A phenylalanine on a loop, just past the end of a helix, is the landmark of the surface we are looking at. Nearby lie a short hydrophobic stretch and a scattering of glutamates. The target is a pyridoxamine 5'-phosphate oxidase family protein from Actinomycetota, possibly a single domain of it.

Here is the target sequence: MGTRVGPIRTLGVNMKLVDSHSGVEVIERSECLALLQSRFVGRLAVVEGGQPQIYPVNYAMDGDHVIFRTGEGTKFAVSSRGGAVSFEIDDVDLHTRTAWSVVVSGWARVIDDLIRIERLVAVELEPWSAPSHDHWVAINPERITGRRVAPGTRRAAS

And here is our starting point, a 94-residue minibinder: MSSKEENIDRIIELLEKFIEKLQNPPPDADYYYLVRLLNRGEFVKKLLKEEIEKNGPSEKGEEVLERFEEVKEKVEEQLEEMKEEFEEEKEERR

Predicted starting complex, target first:
């Protein structure tokens, strides 16, 4: 009998949501999606010619897809051909000494059906000013991961 | 407190931040800023409703949902007035 190992879903909850050894909390998907709504700019990571590149982009969410415009010319044309990309947002709160980040990993493609996106996302990304030649790109998420850190009890201690 | 309760509490906190920004926008907030903020708050509201349905009632969750609807109604009235003023200005420039 072959040992085919499927996903482990005993309770529908990932039992590794909190990593107690490092003090890093794993953020659940629903909060990751809520955090993605809380920012207007993120970092798009792509590989071009074997080199990683990072570009700040204005973005919006359509469900769990990250939507942005490629108004920067040809650099984003590579990602619009379905290339693998990552997208990141974060925040640091110096008062509470907490930080969080959300990373979306997936692949990018140009979207042609913009009816829903144009009514909602275009207003958000380009309210009333009209660049005439841009392409809209969606990141299809394969994975959304979130992490939170807070002041440890690392013991400054003793 | 379970990690599910912490997750709901975090989403509530985020929706409260949207409420605060909608009630106290920056002085230079314009029509587009308010529309974007309202739309994003709507998505966070939807996510909170889904979490409550999955994980059971949350009194704090229901309270913040109600507060958001009250603020949304006020902002939508403000947005309609701002839009009418914009259209009137365009007609006068003819």
């Amino acid at each position: 009998m072959g040992t085919r190992v499927g996903p482990i879903r005993t309770l529908g909850v990932n039992m590794k949501l909190v990593d107690s050894h490092s003090g890093v909390e794993v953020i659940e998907r629903s909060e990751c999606l809520a955090l993605l709504q809380s920012r207007f700019v993120g970092r798009l990571a792509v590989v071009e010619g074997g080199q990683p590149q990072i570009y700040p982009v204005n973005y919006a969410m359509d469900g769990d897809h990250v939507i942005f415009r490629t108004g920067e010319g040809t650099k984003f044309a590579v990602s619009s051909r379905g290339g693998a990309v990552s997208f990141e947002i974060d925040d640091v709160d110096l008062h509470t000494r907490t930080a969080w980040s959300v990373v979306v990993s997936g692949w990018a493609r140009v979207i042609d059906d913009l009816i829903r996106i144009e009514r909602l996302v275009a207003v958000e990304l380009e309210p009333w000013s009209a660049p005439s030649h841009d392409h809209w790109v969606a990141i299809n998420p394969e994975r959304i991961t979130g992490r939170r850190v807070a002041p440890g009890t690392r013991r400054a201690a003793s | 407190m379970s990690s599910k309760e912490e997750n709901i509490d975090r989403i509530i906190e985020l929706l409260e931040k949207f409420i605060e920004k909608l009630q106290n926008p920056p002085p230079d907030a314009d029509y587009y800023y308010l529309v974007r903020l309202l739309n994003r708050g709507e998505f966070v509201k939807k996510l909170l409703k889904e979490e409550i349905e999955k994980n059971g009632p949350s009194e704090k969750g229901e309270e913040v949902l109600e507060r958001f609807e009250e603020v949304k109604e006020k902002v939508e009235e403000q947005l309609e007035e701002m839009k009418e003023e914009f259209e009137e200005e365009k007609e006068e420039r003819r």

The binder's first two helices lie across the target helix that runs from S30 to S38, and the second also reaches that phenylalanine, the target's F40. Every structure and binding effect you will meet comes from computation, and none has been measured. We compare each variant with the reference, meaning the best design up to that point.

## Variant 1: R40D

When we apply R40D, contact with the target should weaken drastically. The binder's R40, on its second helix, hydrogen-bonds to the backbone of the target's Q37, R39 and Y59, rests against F40 and forms a salt bridge with E124. With aspartate, the model finds no convincing bound arrangement. A short, negative side chain presumably can neither reach those backbone groups nor donate hydrogen bonds to them.

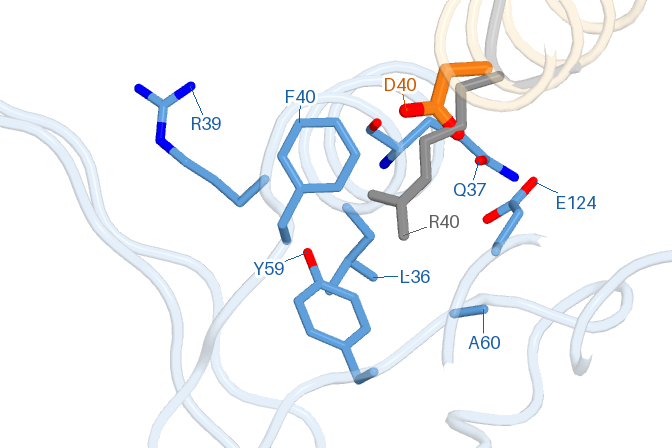
R40D overlaid on the earlier pose near the target's Q37, R39, F40, Y59 and E124, with the old side chain gray, the new one orange and target residues blue. In every panel, a dashed line is a polar contact in that particular model; the discussion ignores those that don't recur across predictions.

## Variant 2: F18P, Y31D, L47H

The form carrying F18P, Y31D and L47H is predicted to perform far worse than the reference. In the reference, the binder's F18 leans on the target's S38, L47 covers the target's L33 and A34, and Y31 has no lasting contact. The variant cannot be placed reliably. Proline may disrupt the first helix, and histidine may be too polar for that patch, but we cannot separate the effects.

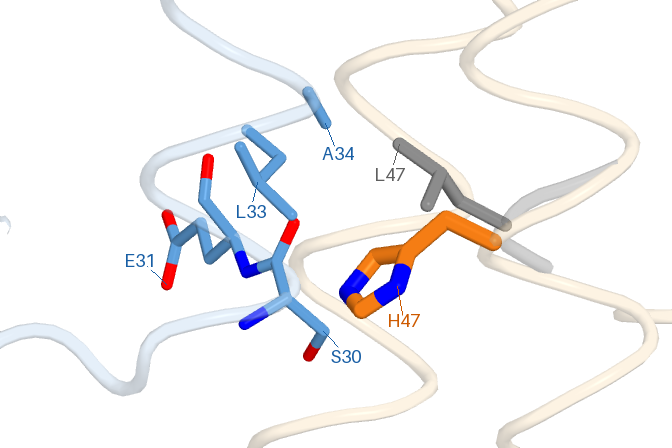
L47H overlaid on the earlier pose beside the target's S30, L33 and A34.

## Variant 3: L47I

Predicted affinity following L47I turns out much higher. Isoleucine, on the second helix, keeps leucine's contacts with the target's L33 and A34 and adds S30. The two side chains are equally large and both hydrophobic, so the gain probably comes from shape, with the branch nearer the backbone fitting this surface better. We carry I47 forward.

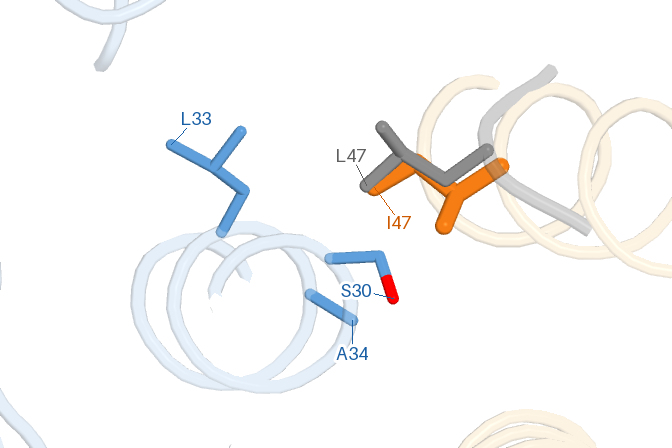
L47I beside the target's S30, L33 and A34.

## Variant 4: R10Y, Y32W, I47V

Next, R10Y, Y32W and I47V against the new reference: far worse, by prediction. In the reference, the binder's R10 forms a salt bridge with the target's E25 and lies against E31 and R148, while the binder's Y32 touches the target's E126. No dependable complex emerges for the variant. Tyrosine gives up the salt bridge and valine trims the side chain we just improved, though we cannot assign the loss to any one change.

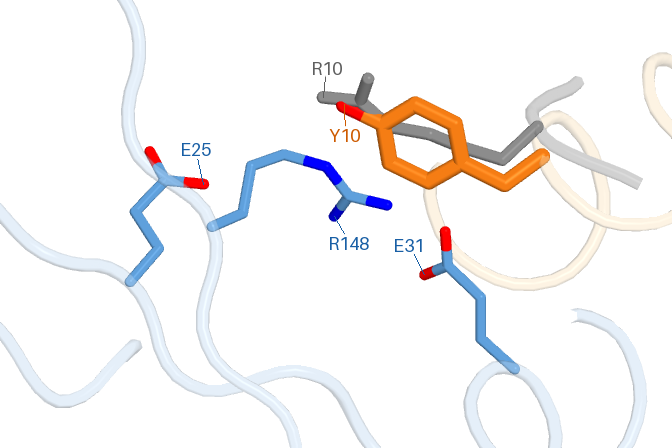
R10Y near the target's E25, E31 and R148.

## Variant 5: R10T

With R10T alone, contact with the target is expected to weaken sharply. Threonine hydrogen-bonds to the target's E31, but arginine's bridge to E25 is gone. Along the same helix, the binder's N7, I11 and F18 lose their packing against the target's E28, S30 and Q37, respectively. That suggests the first helix sits less well, despite the new bond.

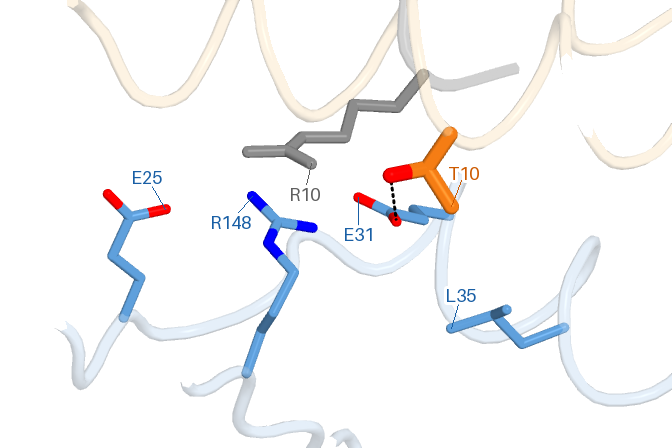
R10T with the target's E25, E31, L35 and R148.

## Variant 6: E6K, N7T, R40N

The form with E6K, N7T and R40N performs far worse than the reference in the model. The binder's E6 sits near the target's like-charged E25, so lysine looks reasonable, while the binder's N7 hydrogen-bonds to the target's E28 and S30. The variant has no trustworthy placement. One suspect is asparagine at position 40, probably too short for arginine's backbone bonds, though it is not tested alone.

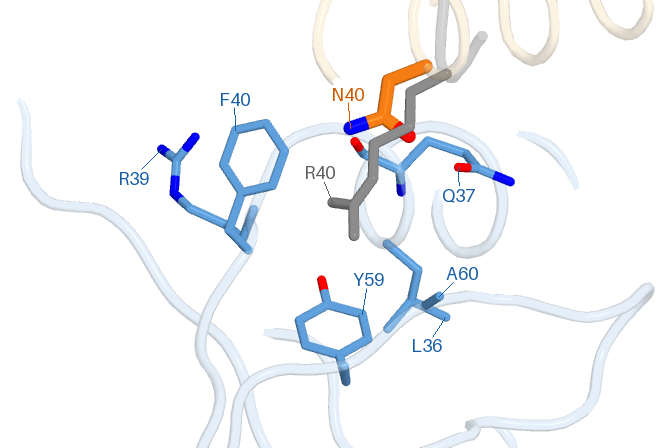
R40N overlaid on the earlier pose near the target's Q37, R39, F40 and Y59.

## Variant 7: R10N

Computed affinity following R10N comes out higher. Asparagine gives up the bridge to the target's E25, escapes the positive charge of R148, and both touches and hydrogen-bonds to E31. But threonine does all that too, so these local contacts do not explain the opposite outcomes. Perhaps asparagine, unbranched next to the backbone, makes its bond without disturbing the helix's other contacts. N10 joins the reference.

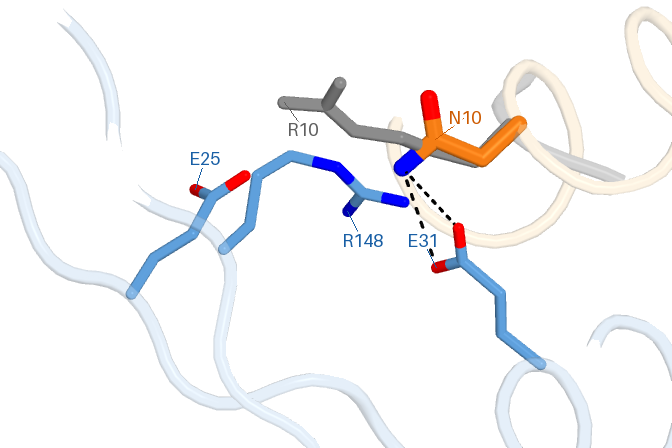
R10N near the target's E25, E31 and R148.

## Variant 8: E81K

E81K versus the reference: about equivalent, the prediction says. This position is on the binder's third helix, where neither glutamate nor lysine holds a contact with the target. That probably explains why even a charge reversal passes unnoticed. We keep E81.

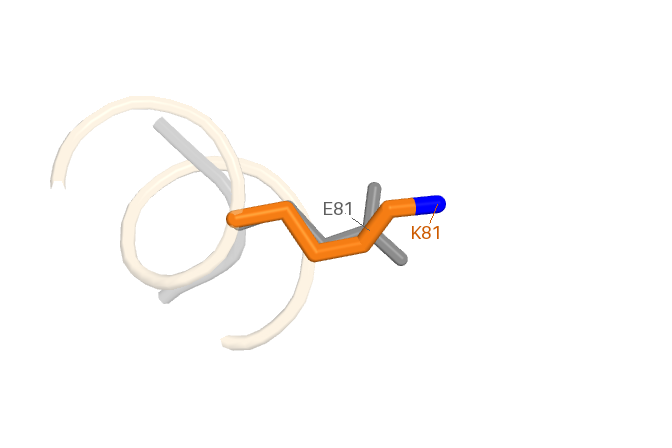
E81K, with no target residue close enough to draw.

## Variant 9: K54Q

When we apply K54Q, contact with the target should persist essentially unchanged. Neither side chain at this second-helix position engages the target consistently. Elsewhere, the binder's K4 comes to rest against the target's E28, with no evident benefit. We keep K54.

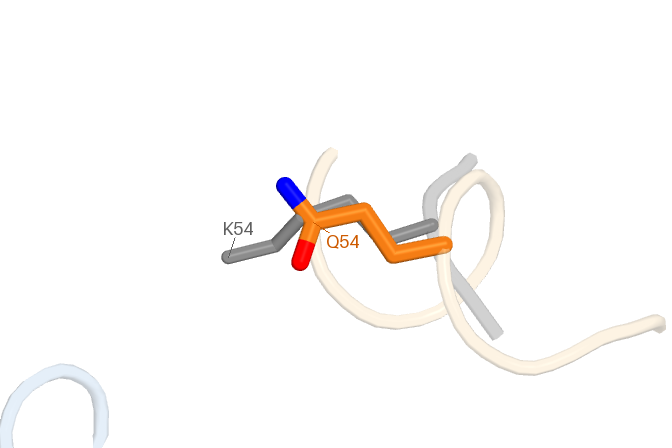
K54Q, with no target residue within drawing range.

## Variant 10: R36W

Against the target, the R36W form is predicted to do far worse than the reference. The binder's R36, one turn from R40, lies against the target's F40 and E124. With tryptophan, the model cannot settle on a complex. A rigid double ring probably fits poorly where a flexible chain lay, and it removes a positive charge beside a glutamate.

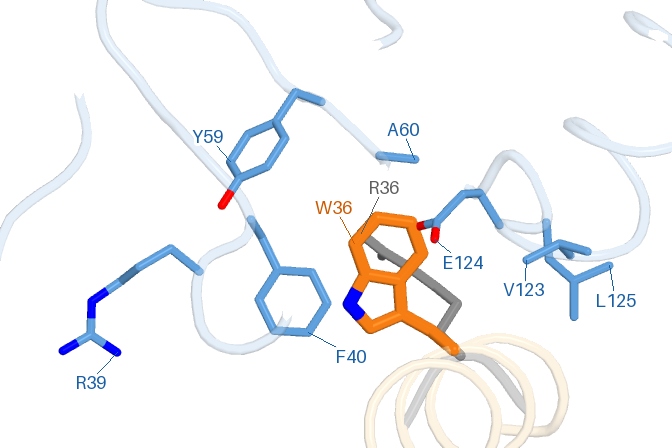
R36W overlaid on the earlier pose near the target's F40, Y59, V123 and E124.

## Variant 11: E51L

Modelled affinity following E51L turns out lower. The binder's E51, on the second helix, hydrogen-bonds to the target's S30, although it sits near the negative E28. Leucine removes that repulsion but only grazes S30. The binder's N7 and I11 also lose packing against the target's E28 and S30, while the binder's Y32 gains the target's W128. The hydrogen bond seems worth more than the charge relief, so E51 stays.

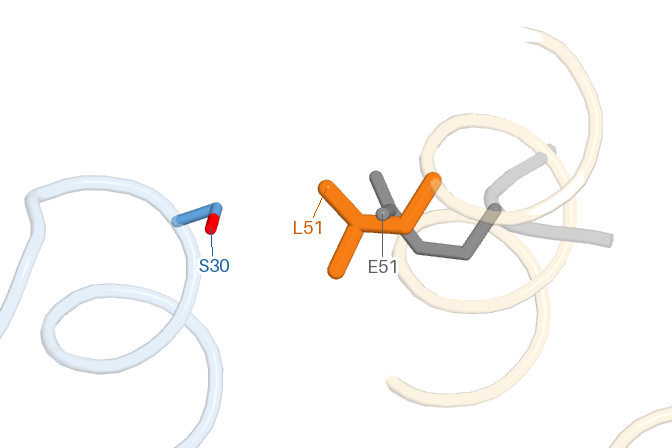
E51L beside the target's S30.

## Variant 12: Y32W

Now Y32W by itself, against the reference: a predicted tie. Here the binder's tyrosine touches the target's L125, whereas tryptophan touches E126, and the binder's N39 picks up a hydrogen bond to the target's E124. This position seems to accept either ring, so we keep tyrosine. It also points suspicion in variant 4 toward R10Y or I47V, although the reference has since changed.

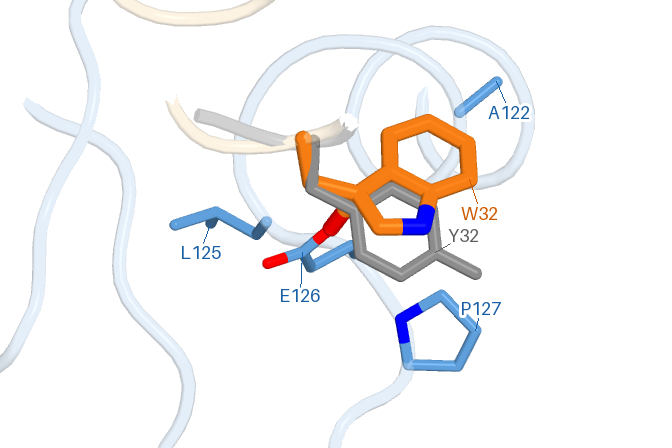
Y32W near the target's L125, E126 and P127.

## Variant 13: N7T, N39S, R40N

Apply N7T, N39S and R40N together, and contact with the target should weaken severely. The binder's N39 only brushes the target's V123 in the reference, whereas N7 and R40 both make hydrogen bonds. No credible bound structure remains. This variant shares both N7T and R40N with variant 6, so the pair of results cannot tell those changes apart.

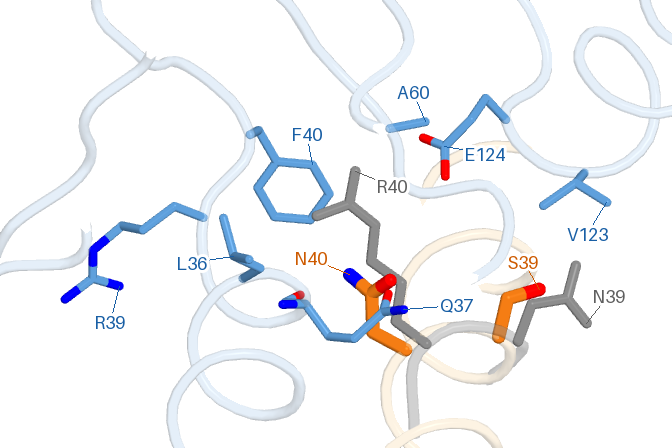
R40N and N39S overlaid on the earlier pose near the target's Q37, F40, V123 and E124.

## Variant 14: N7T, V35A, F43G

The form with N7T, V35A and F43G is computed to perform better than the reference. Threonine still touches the target's E28 but loses asparagine's hydrogen bonds. Alanine leaves the target's L125 and just skims V123, and glycine keeps only a trace of phenylalanine's contact with the target's Q37. The binder's F18 and V44 also lose contact with the target's Q37 and A34, respectively.

The gains appear at the binder's unchanged R36, which now hydrogen-bonds to the target's N58 and the backbone of Y59, and lies against W128. Smaller side chains may let the second helix settle differently, but no single change can take the credit. We carry all three forward. Since N7T is tolerated here, R40N becomes the likelier cause in variants 6 and 13.

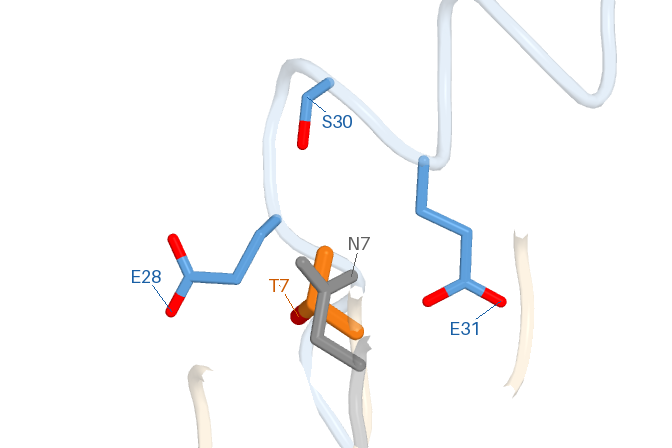
N7T beside the target's E28, S30 and E31.

## Variant 15: A35W, R36W, R40T

Predicted affinity following A35W, R36W and R40T falls steeply. In the reference, both binder arginines form salt bridges with the target's E124 and hydrogen-bond to its backbone at Y59. This variant removes both and adds bulk at position 35, and its placement becomes wholly uncertain. That agrees with the earlier single changes at 36 and 40, though it says little about A35W itself.

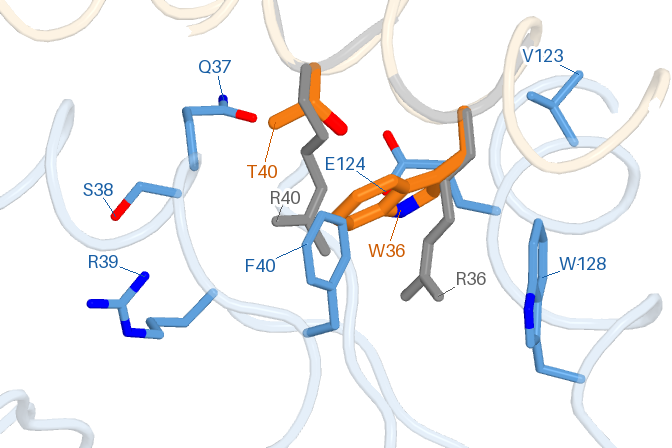
R36W and R40T overlaid on the earlier pose near the target's Q37, F40, E124 and W128.

## Variant 16: F18N, N39M, R40Y

F18N, N39M and R40Y, set against the reference: far worse in the model. Asparagine at 18 loses touch with the target's S38. Methionine trades a hydrogen bond with the target's E124 for contact with V123. Tyrosine lies against the target's Q37, S38 and F40, but of arginine's backbone bonds it keeps only the one to the target's R39, and it makes no salt bridge. The binder's R36 lets go of E124 too, so the polar network seems to unravel.

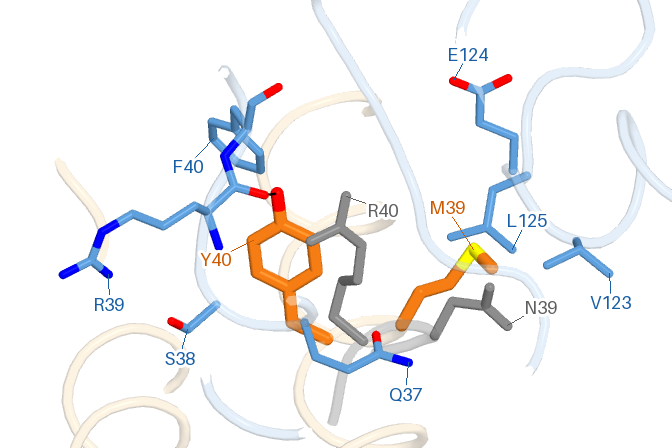
R40Y and N39M near the target's Q37, S38, F40, V123 and E124.

## Variant 17: R40Y

When R40Y is applied alone, contact with the target should weaken greatly. Tyrosine retains only the contact with the target's F40. The binder's R36 also loses its bonds to the target's N58 and Y59 and its salt bridge with E124. A ring apparently cannot replace arginine's charge and hydrogen-bond donors, and the two arginines seem to work as a pair.

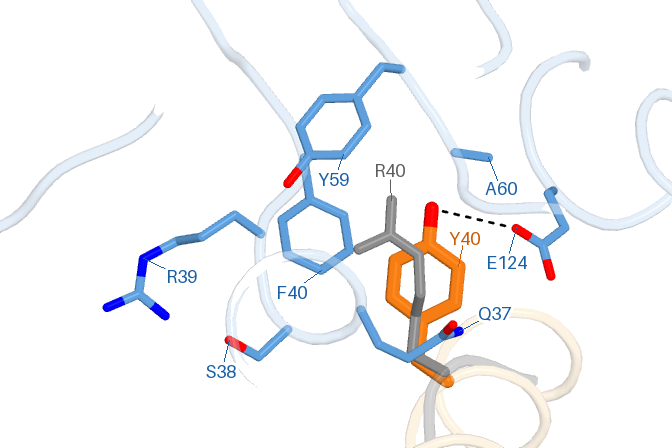
R40Y near the target's Q37, R39, F40, Y59 and E124.

## What this target asks of a binder

The best design overall is variant 14, which carries N7T, R10N, V35A, F43G and L47I. Its modelled interface is a confident one, and it is predicted to bind far better than the start.

Here is its sequence: MSSKEETIDNIIELLEKFIEKLQNPPPDADYYYLARLLNRGEGVKKILKEEIEKNGPSEKGEEVLERFEEVKEKVEEQLEEMKEEFEEEKEERR

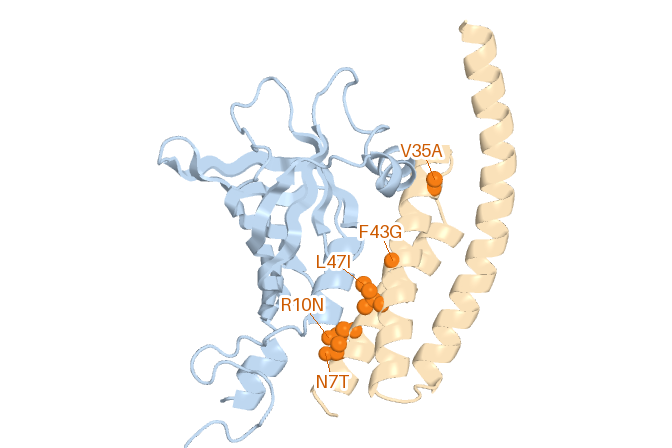
The final complex, with the target pale blue, the binder pale orange and side chains that differ from the start as orange spheres.

Above all, the predictions favor arginines at binder positions 36 and 40: long, positive hydrogen-bond donors that lie against the target's F40, pair with E124 and reach the backbone around Y59. Every variant replacing either one fares far worse.

Along the target's helix, they favor isoleucine at binder position 47 over L33 and A34, glutamate at 51 bonding to S30, and asparagine at 10 bonding to E31. The binder's I11, L14 and F18 supply further packing, though none is tested alone. Small residues at 35 and 43, with threonine at 7, are favored as a set. Position 32 takes tyrosine or tryptophan, and the changes at 54 and 81 make little difference.

What to avoid, by these predictions, is a short, acidic or aromatic side chain at 40, tryptophan at 36, threonine at 10, and a hydrophobic replacement such as leucine for the hydrogen-bonding glutamate at 51.